The target was a cupin type-2 domain-containing protein from Halothiobacillus diazotrophicus, or possibly one domain of it. Its binding site ran across several strands and adjoining loops, with nonpolar patches among charged side chains.

Target sequence: MPDRQSYLNHRMEAETIDHGNGIIERCLMVPERHAITHCRLTELVIEPDRIANWPEGATDSERIWHVIDGAGLMTRDTDQFAIVPGDVIHIARGIAHQVHSRGQRPLQLLCVTCPTGDQPAAPSASSPN

Starting binder, a 91-residue miniprotein: NNSASDIRTVDDAVDFILKNVGEDADRLREAIKEAAKDEEDVSKREQLQYVLVLANGVKEKGMGEERLRLALSFFSEEQLELIGEVADRMQ

In silico complex, binder last:
């Protein structure tokens, strides 16, 4: 029987990674510590005016961001737009993205990261898959 | 009851942006760009660029009044006054 801690967590007790520059990440449900197997759920907290940047995206994963609190200026690939609480953004595998925290309060994001199972395209000009 | 130069509340800023995007979005966007260009304080200049993104969102990306109001609700009083400086340039 898995322990309750493998399927129940709280953000205040979650393992926290300090990325520096006013950016922290809370490991809410991650395969290394919890019963989840197909994705990871984390919380990013970005202090006002700080920037979090993924210039190469997530090579083998796609992401969904759900804005919980705060405001930001997001750049996804070449598209730049404001994000506010309630916004949900999909970020495909390998897509560069960044967010600039713009509010007087930290930008708080729930982040789902899901591995993609796509195989690399064969060296063929037939069809992408 | 706002004049173009007296923007103190979130409602004032929402009304200003929506009105001017509807009447002459290019004039509004140019005024924001000019205000940012003239602003020596990096933080204020970046805030004006963010205002430009909001105006573009309203004009071209389908940002509705409720999302605009929510974005502006995170502005400080000083940051709302920057929008007042944009309004002054349009008179």
């Amino acid at each position: 029987m898995p322990d309750r801690q493998s399927y129940l967590n709280h953000r205040m007790e979650a393992e926290t990674i300090d990325h520096g520059n006013g950016i922290i990440e809370r490991c809410l449900m991650v395969p290394e510590r919890h019963a989840i197997t197909h994705c990871r759920l984390t919380e990013l907290v970005i202090e006002p005016d700080r920037i979090a940047n993924w210039p190469e995206g997530a090579t083998d994963s796609e992401r969904i961001w759900h804005v919980i609190d705060g405001a930001g200026l997001m750049t996804r690939d070449t598209d730049q737009f404001a994000i506010v609480p309630g916004d949900v953004i999909h970020i495909a595998r390998g897509i560069a993205h960044q967010v600039h925290s713009r509010g007087q309060r930290p930008l708080q994001l729930l982040c789902v990261t899901c591995p993609t199972g796509d195989q690399p395209a064969a060296p063929s000009a037939s069809s992408p898959n | 009851n706002n004049s173009a130069s007296d923007i103190r509340t979130v409602d004032d800023a929402v009304d200003f942006i929506l009105k001017n995007v509807g009447e002459d979005a290019d004039r509004l966007r140019e005024a924001i760009k000019e205000a940012a260009k003239d602003e020596e304080d990096v933080s204020k200049r970046e805030q004006l660029q963010y205002v430009l993104v909001l105006a573009n969102g309203v004009k071209e990306k389908g940002m509705g009044e409720e999302r605009l109001r929510l974005a502006l609700s995170f502005f400080s009083e000083e940051q709302l006054e920057l929008i007042g400086e944009v309004a002054d340039r349009m008179q």

The binder met the site mainly through its third helix, which lay against the target's Leu73, Phe81, Ala82 and Arg102, and its fourth, which reached Gly70, Ala71, Val84, Pro85, Asp87 and Arg105. Every structure and every change in binding described here was computed, and none was checked by measurement. Each step made substitutions in the best binder so far, called the reference, and was compared with it.

## Step 1: positions 54 and 67

Leucine 54 was changed to alanine and arginine 67 to asparagine. The leucine had only grazed the target's Ala82, while the arginine formed a salt bridge with its Asp87. Carrying both substitutions, the binder was predicted to attach far less firmly. The model could not place it reliably. Losing the salt bridge may have contributed, but the two effects could not be separated here.

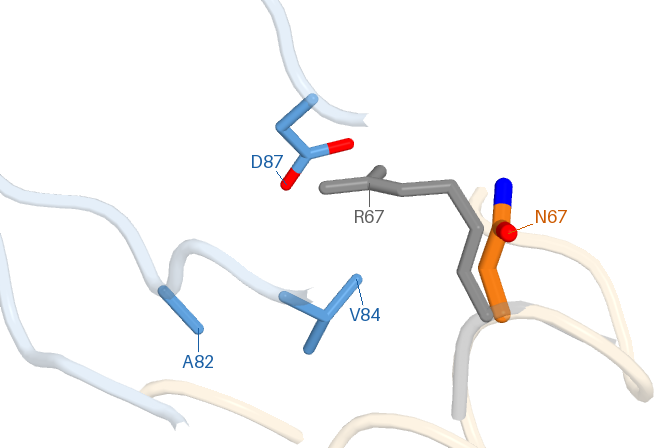
Arginine 67 to asparagine near target Ala82, Val84 and Asp87, with the variant laid onto the earlier pose, the old side chain gray, the new one orange and target residues blue. Throughout, dashed lines are the polar contacts of just the one model drawn; only those that persist from model to model count as bonds in the text.

## Step 2: positions 53 and 76

Valine 53, which rested on the target's Leu73 and Phe81, became tryptophan, and serine 76, a loop residue against its Gln104, became glutamine. Predicted binding went down sharply. No dependable bound arrangement emerged. Both new side chains were larger, so crowding at either position was possible.

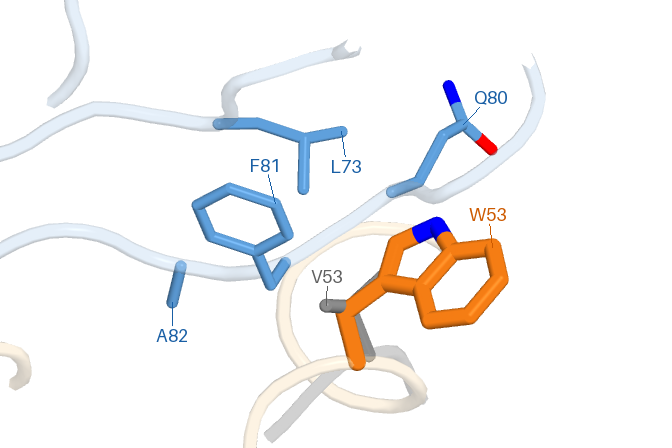
Valine 53 to tryptophan, with target Leu73, Gln80, Phe81 and Ala82.

## Step 3: position 67

Arginine 67, the partner of the target's Asp87, was changed to phenylalanine. According to the structural model, this decreased binding. The binder's placement again became uncertain. An aromatic ring cannot form a salt bridge, and it probably made a poor neighbor for the carboxylate.

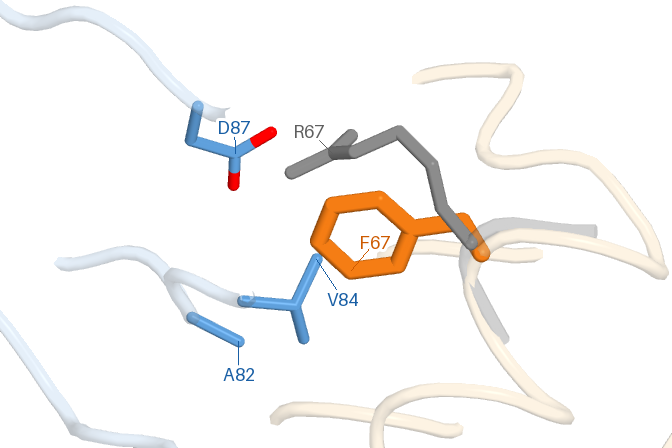
Arginine 67 to phenylalanine, with target Ala82, Val84 and Asp87.

## Step 4: position 53

Valine 53 to tryptophan was tried alone, at the contact with the target's Leu73 and Phe81. Relative to the reference, it made the predicted interaction weaker. With no trustworthy pose, the reason had to be inferred: the indole was probably too bulky for the space valine filled. The loss was smaller than in step 2, suggesting that glutamine 76 had added a cost there.

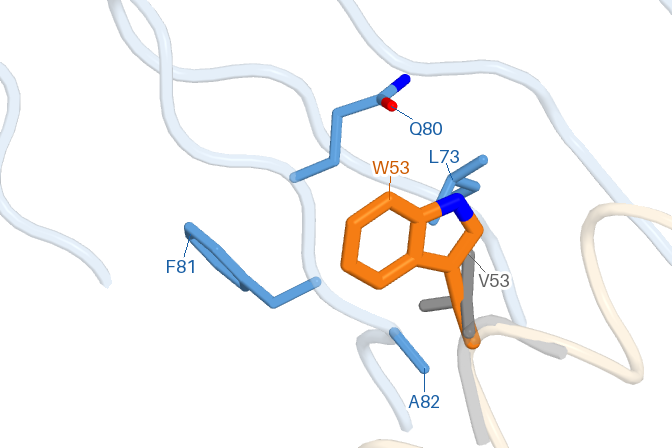
Valine 53 to tryptophan on its own, near target Leu73, Gln80, Phe81 and Ala82.

## Step 5: positions 50 and 67

Tyrosine 50, which lay on the target's Leu73, Ala82 and Arg102, became tryptophan, and arginine 67, paired with its Asp87, became glutamine. The variant showed reduced binding in the prediction. The tryptophan kept those contacts and added Gly72, the glutamine touched Val84 and hydrogen-bonded to Asp87, and the binder's Lys61 bonded to the backbone of target Gln80. These gains may not have repaid the lost charge pair, though the tryptophan could also have been responsible.

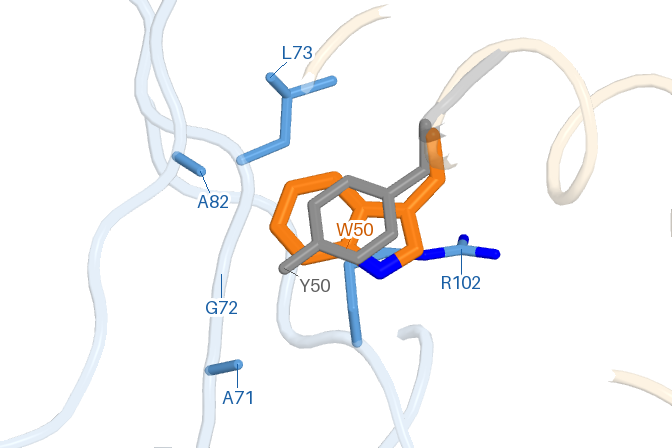
Tyrosine 50 to tryptophan, with target Ala71, Gly72, Leu73, Ala82 and Arg102.

## Step 6: position 67

Arginine 67 to asparagine was tried alone, replacing the side chain that bridged to the target's Asp87. With this substitution, the binder was expected to hold less firmly. The asparagine touched the target's Val84 but no longer engaged Asp87, and the binder's Val53 picked up target Gln80. Every replacement at 67 had removed the positive charge and accompanied a decline, which pointed to the salt bridge. The steeper fall in step 1 suggested that Leu54 also mattered, perhaps by supporting the binder's fold.

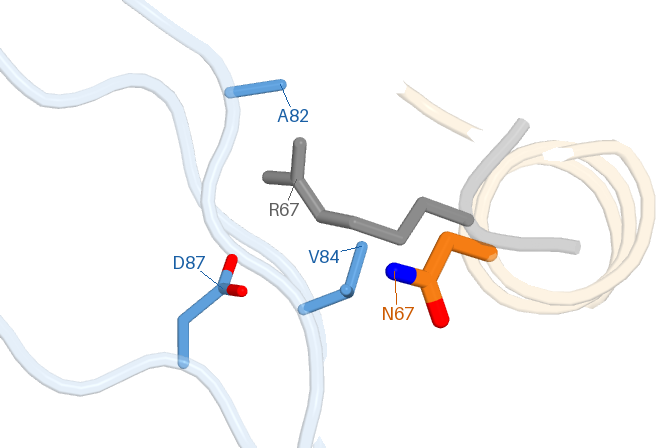
Arginine 67 to asparagine on its own, near target Ala82, Val84 and Asp87.

## Step 7: positions 53 and 74

Valine 53, on the target's Leu73 and Phe81, became isoleucine. Phenylalanine 74, which covered the target's Gly70, Ala71, Pro85 and Arg105, became threonine. Computed binding dropped. The isoleucine retained only Leu73, while the threonine touched Gly70 and Gly103 and made a backbone hydrogen bond with Gln104. Both positions gave up nonpolar contacts, so either could have caused the decline.

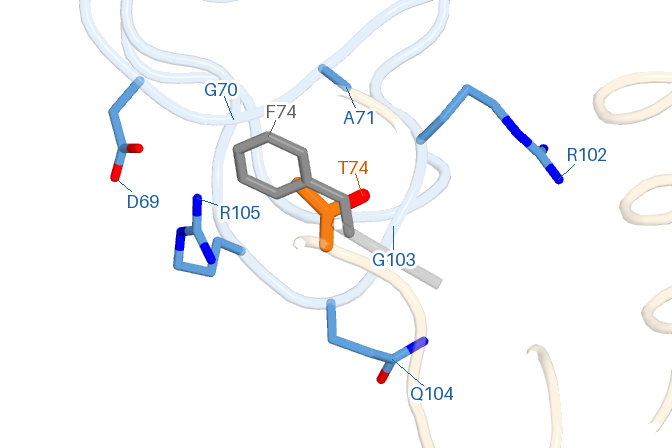
Phenylalanine 74 to threonine, with target Asp69, Gly70, Ala71, Arg102, Gly103, Gln104 and Arg105.

## Step 8: position 47

Glutamine 47, hydrogen-bonded to the target's Arg102, was changed to aspartate. In the structural model, this increased binding. The hydrogen bond became a salt bridge. Nearby, the binder's Ser43 gained hydrogen bonds to target Asp49 and Arg102, and its Glu46 gained one to target His100. A negative charge beside the arginine plausibly helped seat this stretch of the third helix. The variant became the reference.

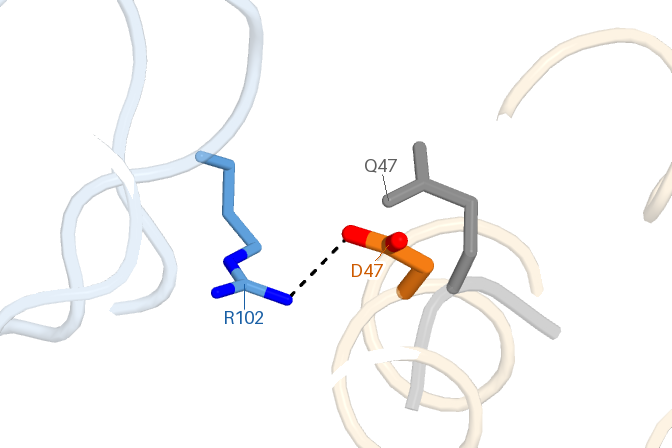
Glutamine 47 to aspartate, beside target Arg102.

## Step 9: positions 50 and 74

Tyrosine 50 became phenylalanine and phenylalanine 74 became tyrosine. In the reference, the first touched the target's Gly72, Leu73, Ala82 and Arg102, and the second covered its Gly70, Ala71, Pro85 and Arg105, with a backbone bond to Gln104. The pair made the modelled interaction stronger. Both rings kept their contacts, and Tyr74 added hydrogen bonds to target Asp69 and the backbone of Gly70. A hydroxyl had seemingly left a mostly nonpolar spot and appeared where it had partners, although this step could not divide the credit. Both substitutions were carried forward.

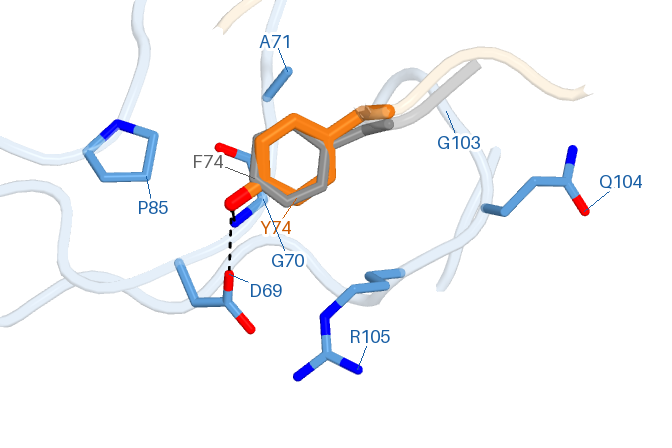
Phenylalanine 74 to tyrosine, with target Asp69, Gly70, Ala71, Pro85, Gly103, Gln104 and Arg105.

## Step 10: positions 46 and 47

Glutamate 46, against the target's His100, and aspartate 47, bridged to its Arg102, both became glutamine. The variant showed essentially unchanged predicted binding. Gln46 still touched His100 and Gln47 hydrogen-bonded to Arg102, while the binder's Gln49 lost target Leu73 and Gln80. Neutral polar groups apparently sufficed in this setting, and the contacts did not explain why undoing step 8's substitution cost so little. The reference was retained.

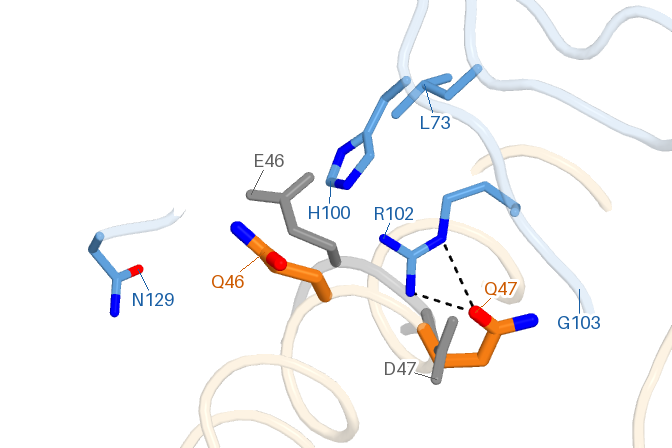
Glutamate 46 and aspartate 47 to glutamine, with target Leu73, His100, Arg102, Gly103 and Asn129.

## Step 11: position 70

Leucine 70, which sat on the target's Val84 and Pro85, was changed to isoleucine. Carrying it, the binder was predicted to attach less firmly. The same target residues stayed in contact, leaving no clear explanation. Isoleucine branches closer to the backbone and may have suited the helix or the patch less well.

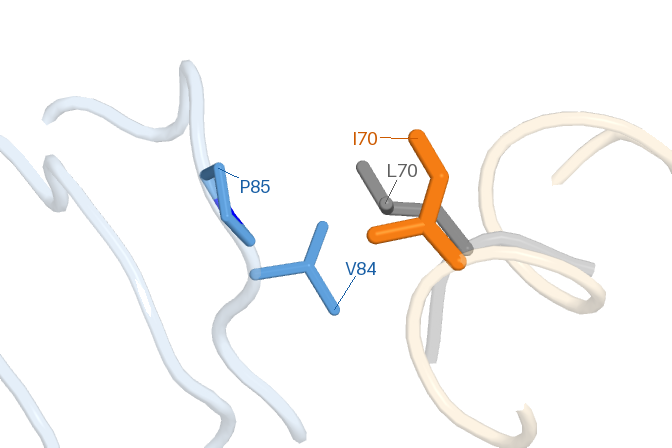
Leucine 70 to isoleucine, with target Val84 and Pro85.

## Step 12: position 50

Phenylalanine 50, on the target's Gly72, Leu73, Ala82 and Arg102, was returned to tyrosine. Predicted binding went down. The ring lost Gly72, and the binder's Ser43, Glu46 and Gln49 lost target Asp49, His100 and Leu73, respectively. Its Glu46 gained a salt bridge to target Arg102, and its Arg67 touched Val84. The hydroxyl probably nudged the helix out of its best fit. This isolated a benefit from Phe50, while Tyr74's own share remained unknown.

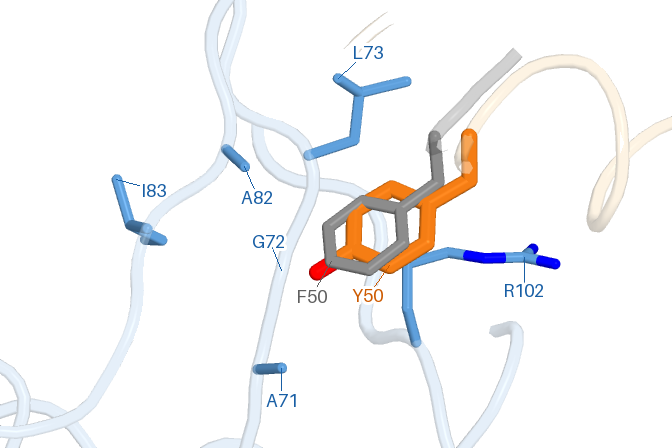
Phenylalanine 50 to tyrosine, with target Ala71, Gly72, Leu73, Ala82, Ile83 and Arg102.

## Step 13: position 85

Glutamate 85, on the binder's fifth helix and without lasting target contact, became lysine. According to the model, binding was largely unaffected. The lysine found no steady partner either, so the charge reversal was probably too remote to matter. It was not kept.

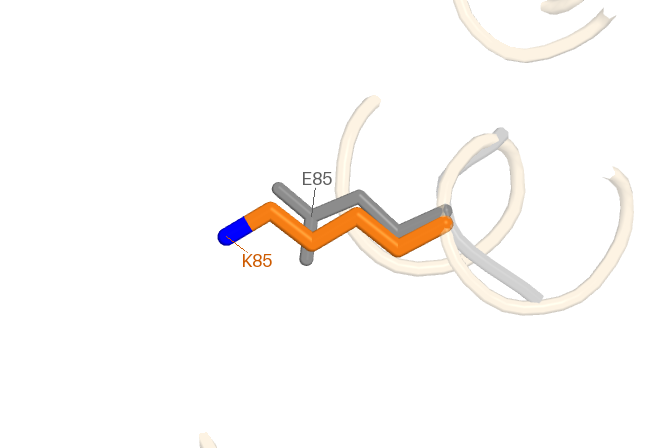
Glutamate 85 to lysine, with no target residue close enough to be drawn.

## Step 14: position 43

Serine 43, hydrogen-bonded to the target's Asp49 and, through the backbone, to its Arg102, became lysine. Relative to the reference, the computed interaction was stronger. The lysine lay against Asp49 and formed a salt bridge with it. The binder's Glu46 also bridged to target Arg102 and its Tyr74 settled against Asp69, while its Gln49 released Leu73 and Gln80. The new charge pairs apparently outweighed two like-charge approaches, binder Lys43 to target Arg102 and binder Asp47 to target Asp49. This variant became the reference.

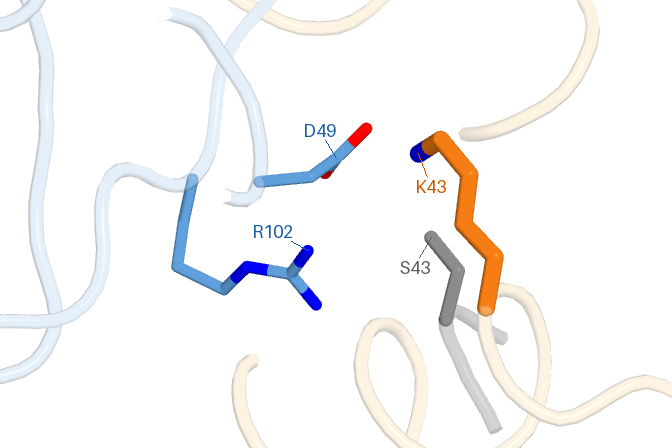
Serine 43 to lysine, with target Asp49 and Arg102.

## Step 15: positions 47 and 50

Aspartate 47, bridged to the target's Arg102 and close to its Asp49, became glutamine. Phenylalanine 50, on the target's Gly72, Leu73, Ala82 and Arg102, became tyrosine. The variant showed greatly reduced binding in the model. Gln47 made only a hydrogen bond to Arg102, and Tyr50 lost Gly72 and Ala82. The binder's Lys43 no longer lay closely against target Asp49, nor its Glu46 against His100. The fall exceeded that for Tyr50 alone in step 12, hinting that Asp47 mattered more with a positive lysine nearby.

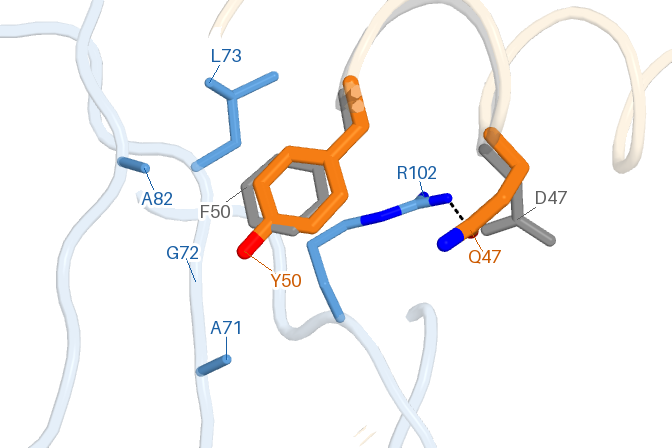
Phenylalanine 50 to tyrosine and aspartate 47 to glutamine, with target Ala71, Gly72, Leu73, Ala82 and Arg102.

## Step 16: position 46

Glutamate 46, which touched the target's His100 and bridged to its Arg102, became proline. With it, the binder was expected to attach less firmly. The proline kept His100 but lost the salt bridge, and the binder's Lys43 parted from target Asp49, although its Gln49 regained Leu73 and Gln80. Since glutamine had been tolerated here in step 10, proline's tendency to distort a helix probably played a part alongside the lost charge.

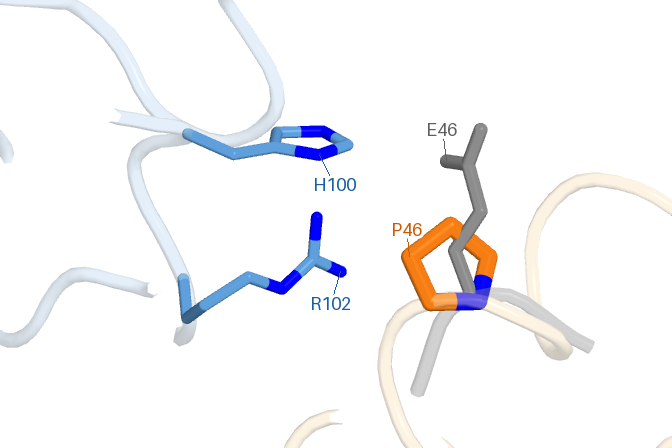
Glutamate 46 to proline, with target His100 and Arg102.

## The resulting design

The best design was that of step 14, which combined serine 43 to lysine, glutamine 47 to aspartate, tyrosine 50 to phenylalanine and phenylalanine 74 to tyrosine. It was predicted to bind far better than the start, with a confidently modelled interface.

Final binder: NNSASDIRTVDDAVDFILKNVGEDADRLREAIKEAAKDEEDVKKREDLQFVLVLANGVKEKGMGEERLRLALSYFSEEQLELIGEVADRMQ

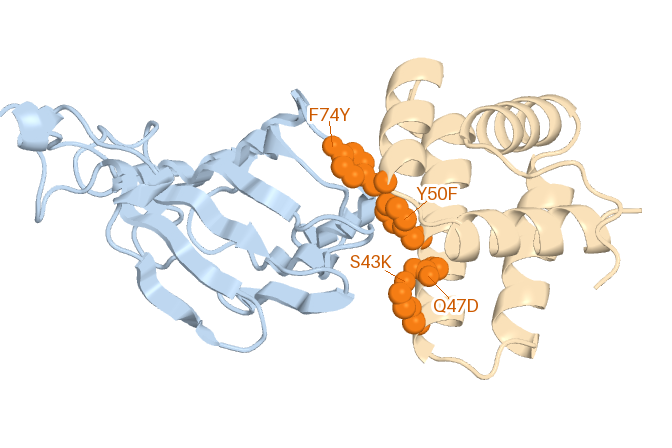
The whole final complex, with the target pale blue, the binder pale orange and the side chains that differ from the start as orange spheres.

## What the target wanted

The predictions favored closely fitted nonpolar side chains at the center: binder Phe50 over target Gly72, Leu73 and Ala82, a compact Val53 on Leu73 and Phe81, and Leu70 on Val84 and Pro85. An aromatic ring at 74 covered the target's loops, and tyrosine there also reached Asp69, though its benefit was never isolated.

Around that center, they favored complementary charges: binder Arg67 for target Asp87, Lys43 for Asp49, and Asp47 and Glu46 for Arg102. The two acids could be neutralized together at little predicted cost before Lys43 was present. The binder's Lys61 also paired with target Asp79 and its Ser76 touched Gln104, but neither was varied alone.

The predictions argued against removing the positive charge at 67, and against tryptophan at 53, tyrosine at 50, isoleucine at 70 and proline at 46. Alanine at 54, glutamine at 76, tryptophan at 50, isoleucine at 53 and threonine at 74 appeared only in pairs predicted to weaken binding, so they warranted caution on less direct evidence.